# Mutating a nanobody against dTDP-glucose 4,6-dehydratase 2

The target is bacterial dTDP-glucose 4,6-dehydratase 2: MRSYVKTYGLDAVITRCSNNYGPYQFPEKLIPLMIINAWNDRELPVYGDGRNVRDWIYVDDHCRGIVQVAENGRCGEVYNMGGDAEKENIQIVRIILSALDKPESLIRFVTDRPGHDFRYAMDFSKIAGEIGWKPEHEFEEGMEKTIQWYLGNKPWWERILSGTYQQYYERMYGNR

The starting nanobody, numbered sequentially rather than by an antibody scheme: EVQLVESGGGLVQAGGSLRLSCVASGIIKRIGMMAWYRQPPGNERDWVATIIGSTIRYADSVKGRFTVSRDNAKNTLYLQMNSLEPEDTATYYCWDILRDIWGQGTLVTVSS

Modelled complex:
Amino acid sequence: MRSYVKTYGLDAVITRCSNNYGPYQFPEKLIPLMIINAWNDRELPVYGDGRNVRDWIYVDDHCRGIVQVAENGRCGEVYNMGGDAEKENIQIVRIILSALDKPESLIRFVTDRPGHDFRYAMDFSKIAGEIGWKPEHEFEEGMEKTIQWYLGNKPWWERILSGTYQQYYERMYGNR
Amino acid sequence: EVQLVESGGGLVQAGGSLRLSCVASGIIKRIGMMAWYRQPPGNERDWVATIIGSTIRYADSVKGRFTVSRDNAKNTLYLQMNSLEPEDTATYYCWDILRDIWGQGTLVTVSS
């Protein structure tokens, strides 16, 4: 089950990554959504009991990997990228609430989605072995930068949210 | 062992100043996402301030009087407390948010 990008007359290499986080991530992503909702004293919807495990890759590491694969990857190959940062979703939410000094009572547990993996991690041994790419951000550093960025860039994410967020939120979380 | 050590507490007259230090060691390699809390005698811990990167947030009760800073070369978080009032009497704790590690606390007593 590979994802492909096909183009006529060009060499192509496919990349797949684990969960991205960091600056400029669109507000429907877990980490930005939780930061924004906590900031606004709104409920934080968490699927199931929040113990689903995800691997998190910092956006700068991901972008660097894309460039390295484009320069050094073998045509027609698939390279997986991961952040070596497996965390339960509830751990992420608690870190965000603590960082913003917001109560855990904002958490609203919602029915888990069909097919929602209990544990998801990306094996990046191929890109590490063939290209020498590996994640360079520890999760602490990446989360610090991410939270700081959203706290300091309210105009950016408010502009995106002015109409689109309400439609997206209702589709993804409002029926729970 | 002990990964966060607060110091600098003591007895001070109202209107006075103190500087608290919180030295991190062990698995806490740098001052990243950290907070100061305080626990008045017989009460629960109250939030004082939080530092995340270069962003610092303060509780309303301490804004303008308390200042947080850090020195990553010394792996130390500071709380400068000015214009102290008797209501500032508490044990002050530093907290590493990501690792959920608390220091042992340092007592500040502000006499009238």

All structures and binding effects described here are computed, and none is measured.

## 1. p.Thr50Asn/p.Ile97Val

With p.Thr50Asn/p.Ile97Val, affinity is predicted to decrease, so the starting design remains the baseline, the best design so far. In the baseline, Thr50 of the binding loop CDR2 grazes target Ala99, and Ile97 of CDR3 rests on target Ser98. The mutant cannot be placed reliably on the target. Asparagine is more polar and valine is shorter than the residue each replaces, and either change could be responsible.

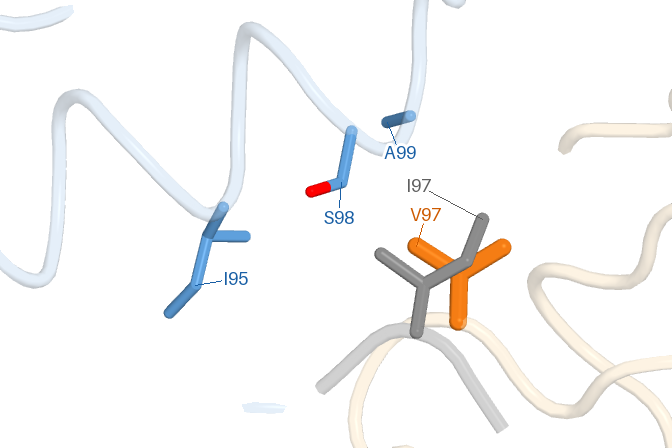
The p.Ile97Val site near target Ile95, Ser98 and Ala99, with the old side chain gray, the new one orange and target residues blue. These views use one predicted model apiece and draw its polar contacts as dashes; a bond that most other predictions lack is treated as absent in the text.

## 2. p.Gly53Leu/p.Thr55Val

The pair p.Gly53Leu/p.Thr55Val seems to hurt predicted binding badly and is dropped. In the baseline's CDR2, the Gly53 backbone hydrogen-bonds to target Glu144, while Thr55 just reaches target Gln148. Leucine adds bulk and restricts the backbone, and valine removes a hydroxyl. No dependable complex emerges to show which matters.

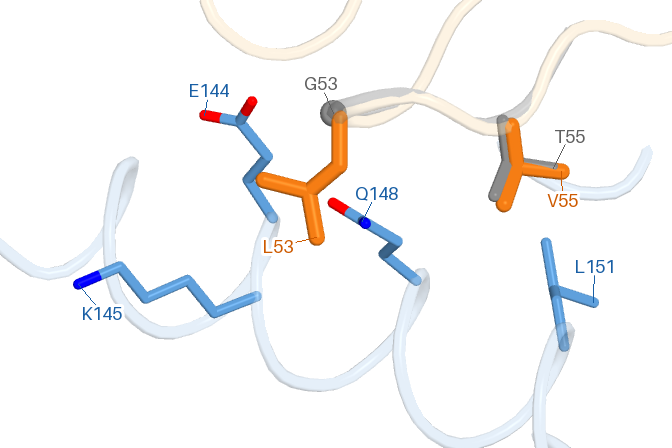
The p.Gly53Leu/p.Thr55Val mutant laid onto the baseline pose, beside target Glu144, Lys145, Gln148 and Leu151.

## 3. p.Thr50Leu

Comparing p.Thr50Leu with the baseline gives the baseline a large predicted advantage, so threonine stays. Its light touch on target Ala99 looks unimportant, yet this mutation alone leaves the nanobody without a convincing binding mode. The position may have little room for a larger side chain: a sparse contact need not mean an empty pocket.

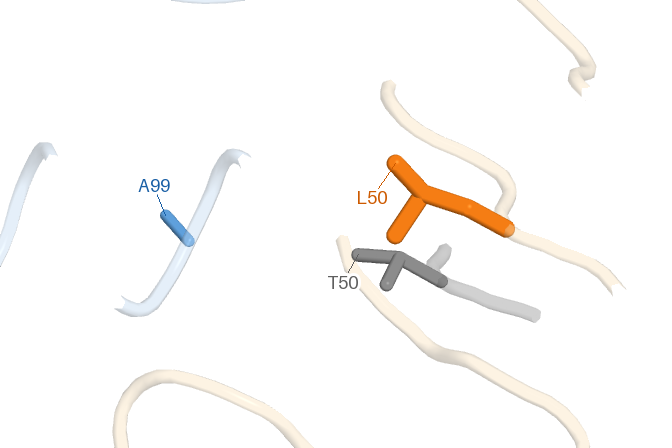
The p.Thr50Leu site beside target Ala99.

## 4. p.Thr55Ile/p.Leu98Ala

The combination p.Thr55Ile/p.Leu98Ala stabilizes the modelled complex and becomes the baseline. Where Thr55 only brushes target Gln148, Ile55 lies against both Gln148 and Leu151, giving that leucine a hydrophobic partner. In CDR3, shrinking Leu98 to alanine gives up target Ile95 and Phe139 but retains Glu140.

Elsewhere, binder Arg99 settles against target Glu140, and binder Arg57 loses its hydrogen bond to the backbone of target Ala99. The new packing at position 55 plausibly outweighs the loss at 98, although the two mutations are not separated.

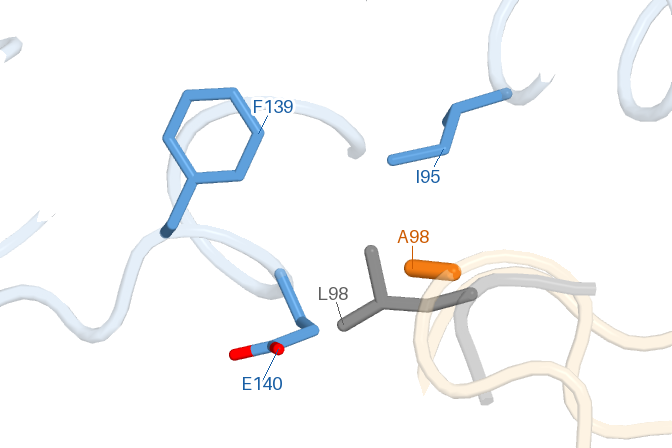
The p.Leu98Ala site with target Ile95, Phe139 and Glu140.

## 5. p.Ile52Lys/p.Gly53Tyr

Introducing p.Ile52Lys/p.Gly53Tyr seems to diminish predicted affinity sharply, and neither mutation is kept. Baseline Ile52 in CDR2 covers target Ala99, Ile147 and Gln148, next to the bond from the binder's Gly53 backbone to target Glu144. The mutant has no trustworthy placement. Burying a lysine charge on this largely nonpolar patch could be costly, though the bulky tyrosine may contribute.

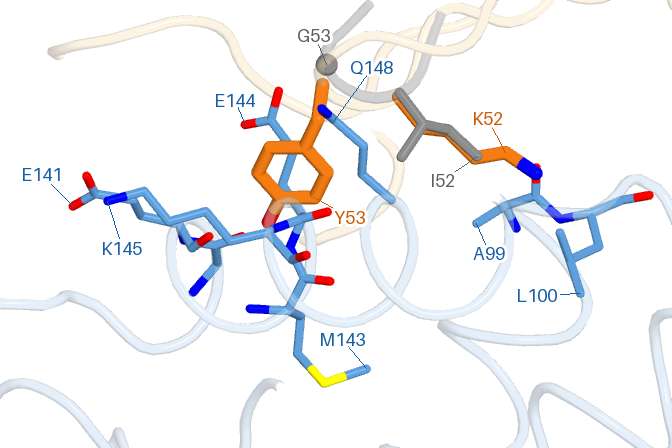
The p.Ile52Lys/p.Gly53Tyr mutant overlaid on the baseline pose, near target Ala99, Glu144 and Gln148.

## 6. p.Ser54Asp/p.Asp100Phe

With p.Ser54Asp/p.Asp100Phe, affinity is expected to increase greatly, and both mutations are carried forward. Asp100 in CDR3 has no consistent partner, whereas Phe100 leans on target Arg94 and Ile95. An aromatic ring suits both the long arginine side chain and the hydrophobic isoleucine. In CDR2, residue 54 keeps its backbone hydrogen bond to target Gln148, which suggests, without proving, that phenylalanine matters more.

Binder Arg99 also gains a salt bridge to target Glu140, and binder Trp95 trades packing for a hydrogen bond with target Ser98. Binder Met33 leaves target Ile147, and the Gly53 backbone loses its bond to target Glu144.

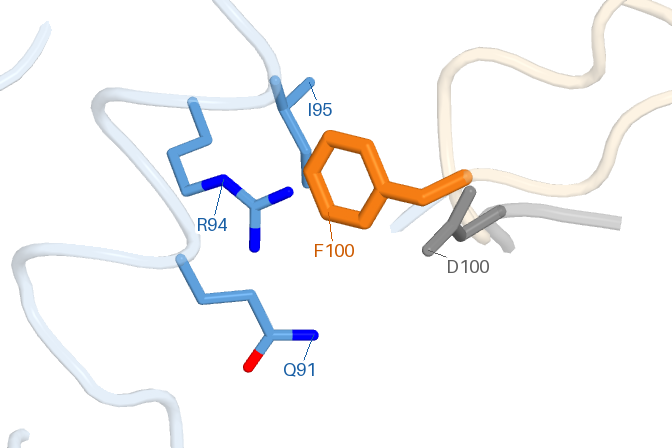
The p.Asp100Phe site with target Gln91, Arg94 and Ile95.

## 7. p.Gly32Ser

The mutation p.Gly32Ser seems not to matter for predicted binding, so the baseline stands. Gly32 in CDR1 skims target Glu144, while serine sits against both Glu140 and Glu144. The salt bridge to Glu144 passes from binder Arg30, which also leaves target Glu141, to binder Arg70. The binder's Met33 and Gly53 recover the contacts lost in mutant 6. These gains and losses apparently cancel.

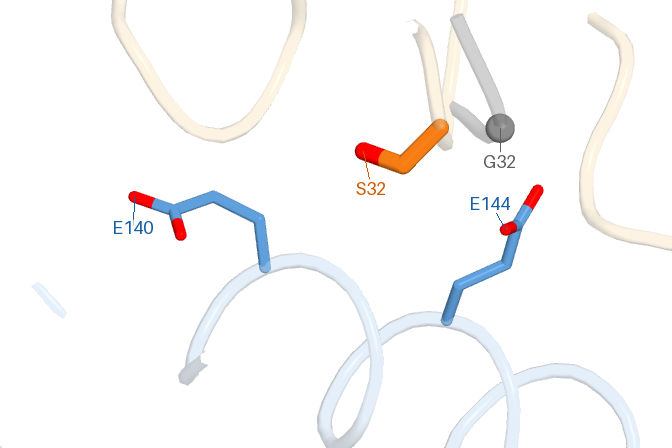
The p.Gly32Ser site beside target Glu140 and Glu144.

## 8. p.Asp54Ser/p.Phe100Val

Between p.Asp54Ser/p.Phe100Val and the baseline, the predicted advantage goes to the baseline, which is retained. Ser54 adds a hydrogen bond to target Gln148, but the short Val100 no longer holds target Arg94 or Ile95. The rearrangement around binder Arg30, Met33, Gly53 and Arg70 seen in mutant 7 recurs, and binder Arg99 loses its salt bridge to target Glu140. The added bonds apparently cannot make up for the losses in CDR3.

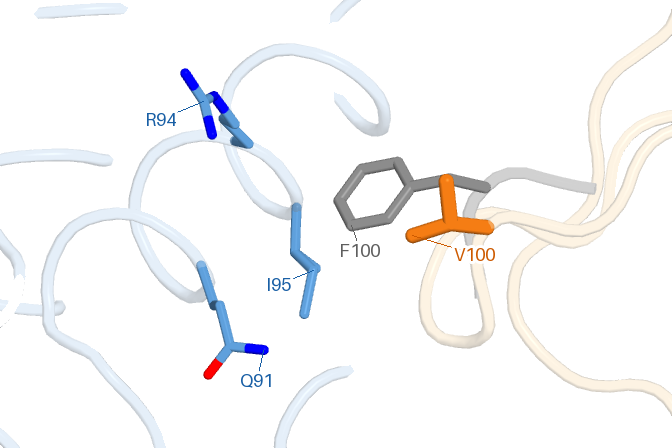
The p.Phe100Val site with target Gln91, Arg94 and Ile95.

## 9. p.Ala98Tyr

The mutation p.Ala98Tyr stabilizes the computed complex and joins the baseline. Alanine reaches only target Glu140, but tyrosine also spans Ile95 and Phe139, recovering the surface that the original leucine covers. Because this mutation comes alone, it earns the credit, probably by burying a hydrophobic patch under its ring.

Binder Tyr37 gains packing against target Asp101, as does binder Ile52 against target Glu144. Binder Ile97 adds a backbone hydrogen bond to target Ser98, while binder Arg30 slips off target Glu141.

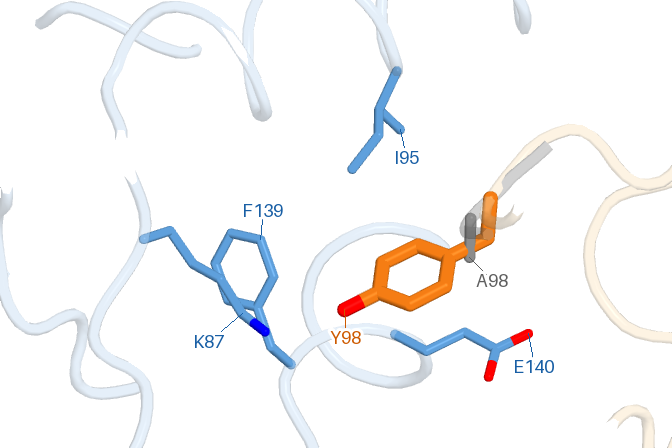
The p.Ala98Tyr site with target Lys87, Ile95, Phe139 and Glu140.

## 10. p.Tyr98Phe/p.Phe100Leu

Introducing p.Tyr98Phe/p.Phe100Leu seems to leave predicted affinity intact, and the baseline is unchanged. Phe98 meets the same target residues as tyrosine. Leu100 keeps target Arg94 but gives up Ile95 and Ser98, both touched by the baseline's Phe100. Binder Arg57 regains its bond to the backbone of target Ala99, and binder Ile52 leaves target Glu144. Reaching Arg94 may be the main job of position 100.

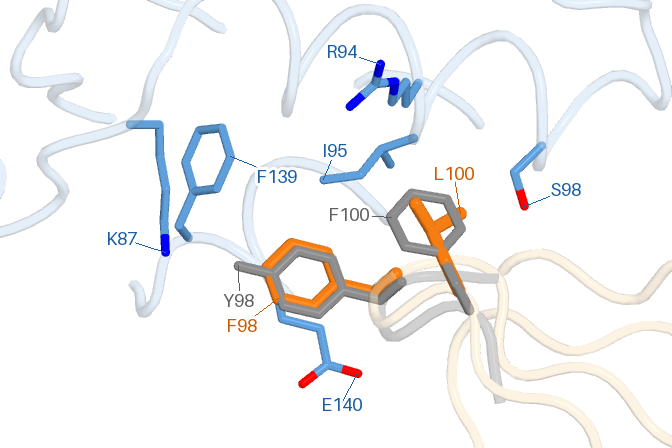
The p.Tyr98Phe/p.Phe100Leu sites near target Arg94, Ile95, Phe139 and Glu140.

## 11. p.Asp54Asn/p.Tyr98Glu

With p.Asp54Asn/p.Tyr98Glu, affinity is predicted to fall, and the pair is discarded. Asn54 preserves the backbone bond to target Gln148. Glu98, however, abandons target Ile95 and Phe139 and touches only Glu140, another acid. Lost hydrophobic cover and charge repulsion are the likely costs. Among other shifts, new salt bridges from binder Lys29 and Arg70 to target Glu138 and Glu144, respectively, fail to compensate.

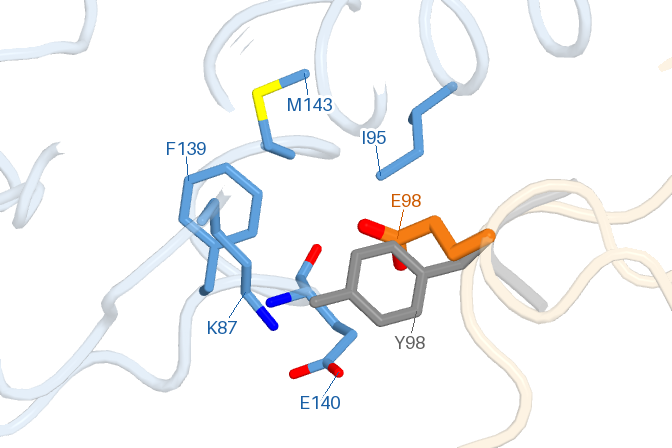
The p.Tyr98Glu site near target Ile95, Phe139 and Glu140.

## 12. p.Tyr98Phe

On its own, p.Tyr98Phe seems to make little difference to computed binding, so tyrosine stays. Either ring lies against target Ile95, Phe139 and Glu140, and no other contact changes. The hydroxyl therefore looks dispensable. This also suggests that leucine at binder position 100 is roughly neutral in mutant 10.

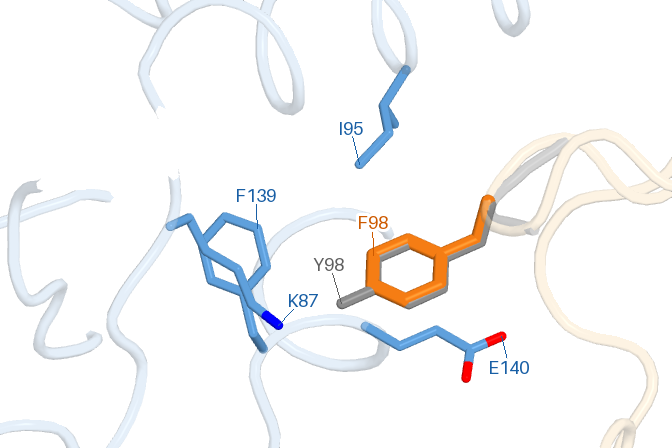
The p.Tyr98Phe site with target Lys87, Ile95, Phe139 and Glu140.

## 13. p.Thr50Ser/p.Phe100His

Setting p.Thr50Ser/p.Phe100His against the baseline gives a predicted near tie, and neither mutation is adopted. The small Ser50 grazes target Ala99 just as threonine does. His100 loses target Ile95 and Ser98, but stays against Arg94 and hydrogen-bonds to its backbone. That bond may offset the reduced packing, even though binder Ile52 leaves target Glu144 and binder Ile97 loses its backbone bond to target Ser98.

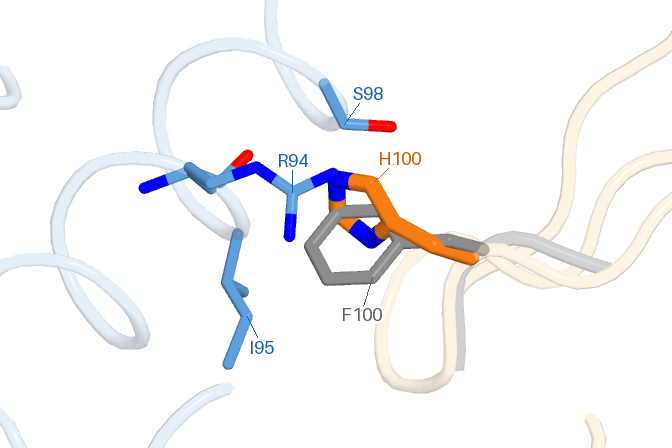
The p.Phe100His site with target Arg94, Ile95 and Ser98.

## 14. p.Gly32Tyr/p.Ile97Glu

The combination p.Gly32Tyr/p.Ile97Glu strongly destabilizes the modelled complex and is rejected. In the baseline, Gly32 lies at the edge of target Glu144, while Ile97 rests on target Ser98 and Ala99 and bonds to Ser98 through its backbone. No credible arrangement is found for the mutant. Tyrosine may crowd a space that accepts serine, or glutamate may bury an unpaired charge.

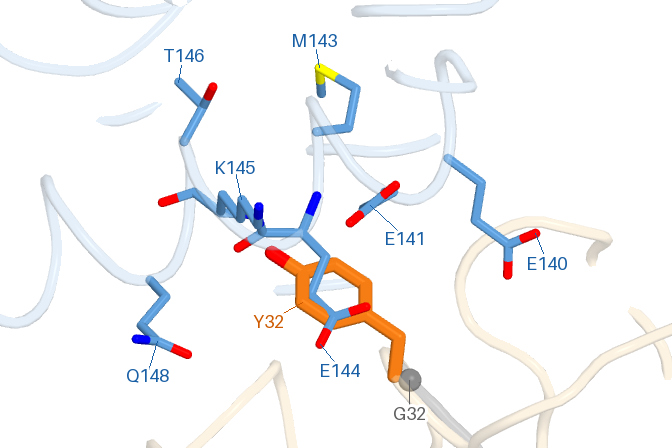
The p.Gly32Tyr site laid onto the baseline pose, near target Glu140, Met143 and Glu144.

## 15. p.Ile52Tyr/p.Ile55Asn

Introducing p.Ile52Tyr/p.Ile55Asn seems to diminish predicted affinity, so both isoleucines remain. Tyr52 keeps target Gln148 and picks up Leu151, but loses Ala99, Glu144 and Ile147. The polar Asn55 retains only target Gln148, and binder Met33 loses target Met143. Branched aliphatic side chains appear to fit this helical surface better, though the effects cannot be separated.

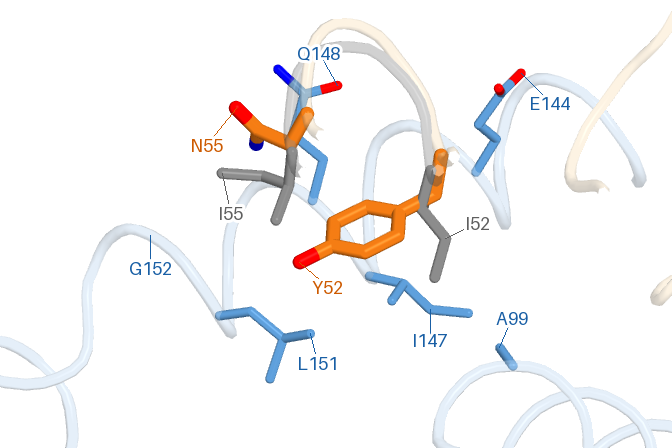
The p.Ile52Tyr/p.Ile55Asn sites near target Ala99, Ile147, Gln148 and Leu151.

## 16. p.Gly53Met

With p.Gly53Met, affinity is expected to stay about the same, and glycine is retained. Methionine exchanges the backbone hydrogen bond to target Glu144 for packing along Glu144, Lys145 and Gln148, while binder Met33 loses target Met143. Glycine thus appears not to be essential. Mutants 2 and 5 may instead suffer from their accompanying mutations, or from side chains less adaptable than methionine.

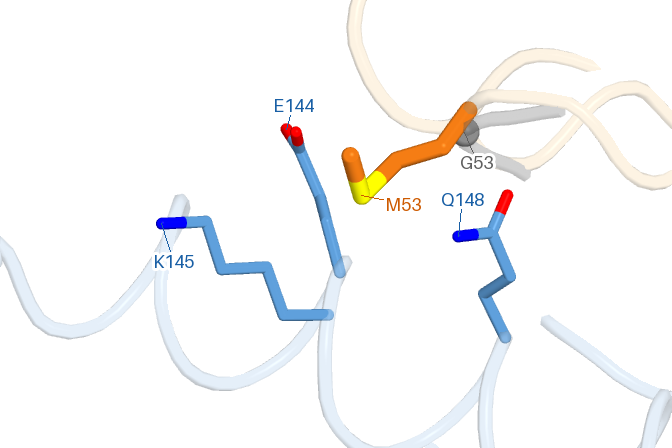
The p.Gly53Met site with target Glu144, Lys145 and Gln148.

## What the target wants from a binder

The best design is mutant 9, which carries p.Ser54Asp/p.Thr55Ile/p.Leu98Tyr/p.Asp100Phe relative to the start. It is predicted to bind far better than the starting nanobody, and its interface is modelled with confidence.

Its sequence: EVQLVESGGGLVQAGGSLRLSCVASGIIKRIGMMAWYRQPPGNERDWVATIIGDIIRYADSVKGRFTVSRDNAKNTLYLQMNSLEPEDTATYYCWDIYRFIWGQGTLVTVSS

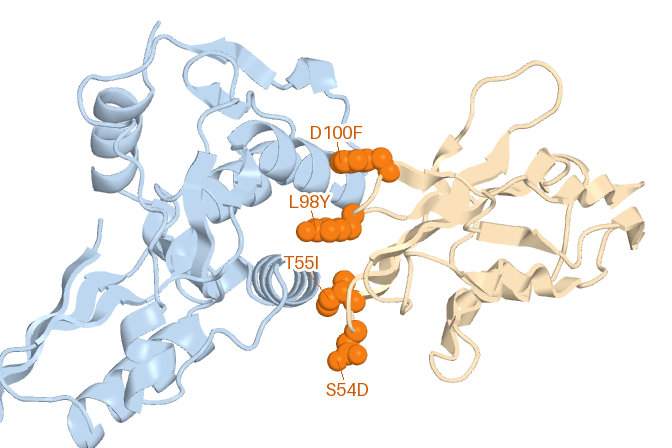
The whole final complex, with the target pale blue, the binder pale orange and side chains that differ from the start as orange spheres.

In CDR3, the predictions favor an aromatic ring at position 98, either tyrosine or phenylalanine, over target Ile95 and Phe139. At position 100 they favor a side chain that reaches target Arg94, as phenylalanine, leucine and histidine do. In CDR2 they favor isoleucines at 52 and 55, covering target Ala99, Ile147, Gln148 and Leu151, although that evidence comes from paired mutations. Around this packing, binder Arg30 and Arg99 form salt bridges with target Glu144 and Glu140, and position 54 bonds through its backbone with every side chain tried.

The predictions also favor keeping binder position 50 small, as threonine or serine, and avoiding leucine there. Less certainly, they argue against lysine or tyrosine at 52, glutamate at 97 or 98, valine at 100 and a bulky ring at 32.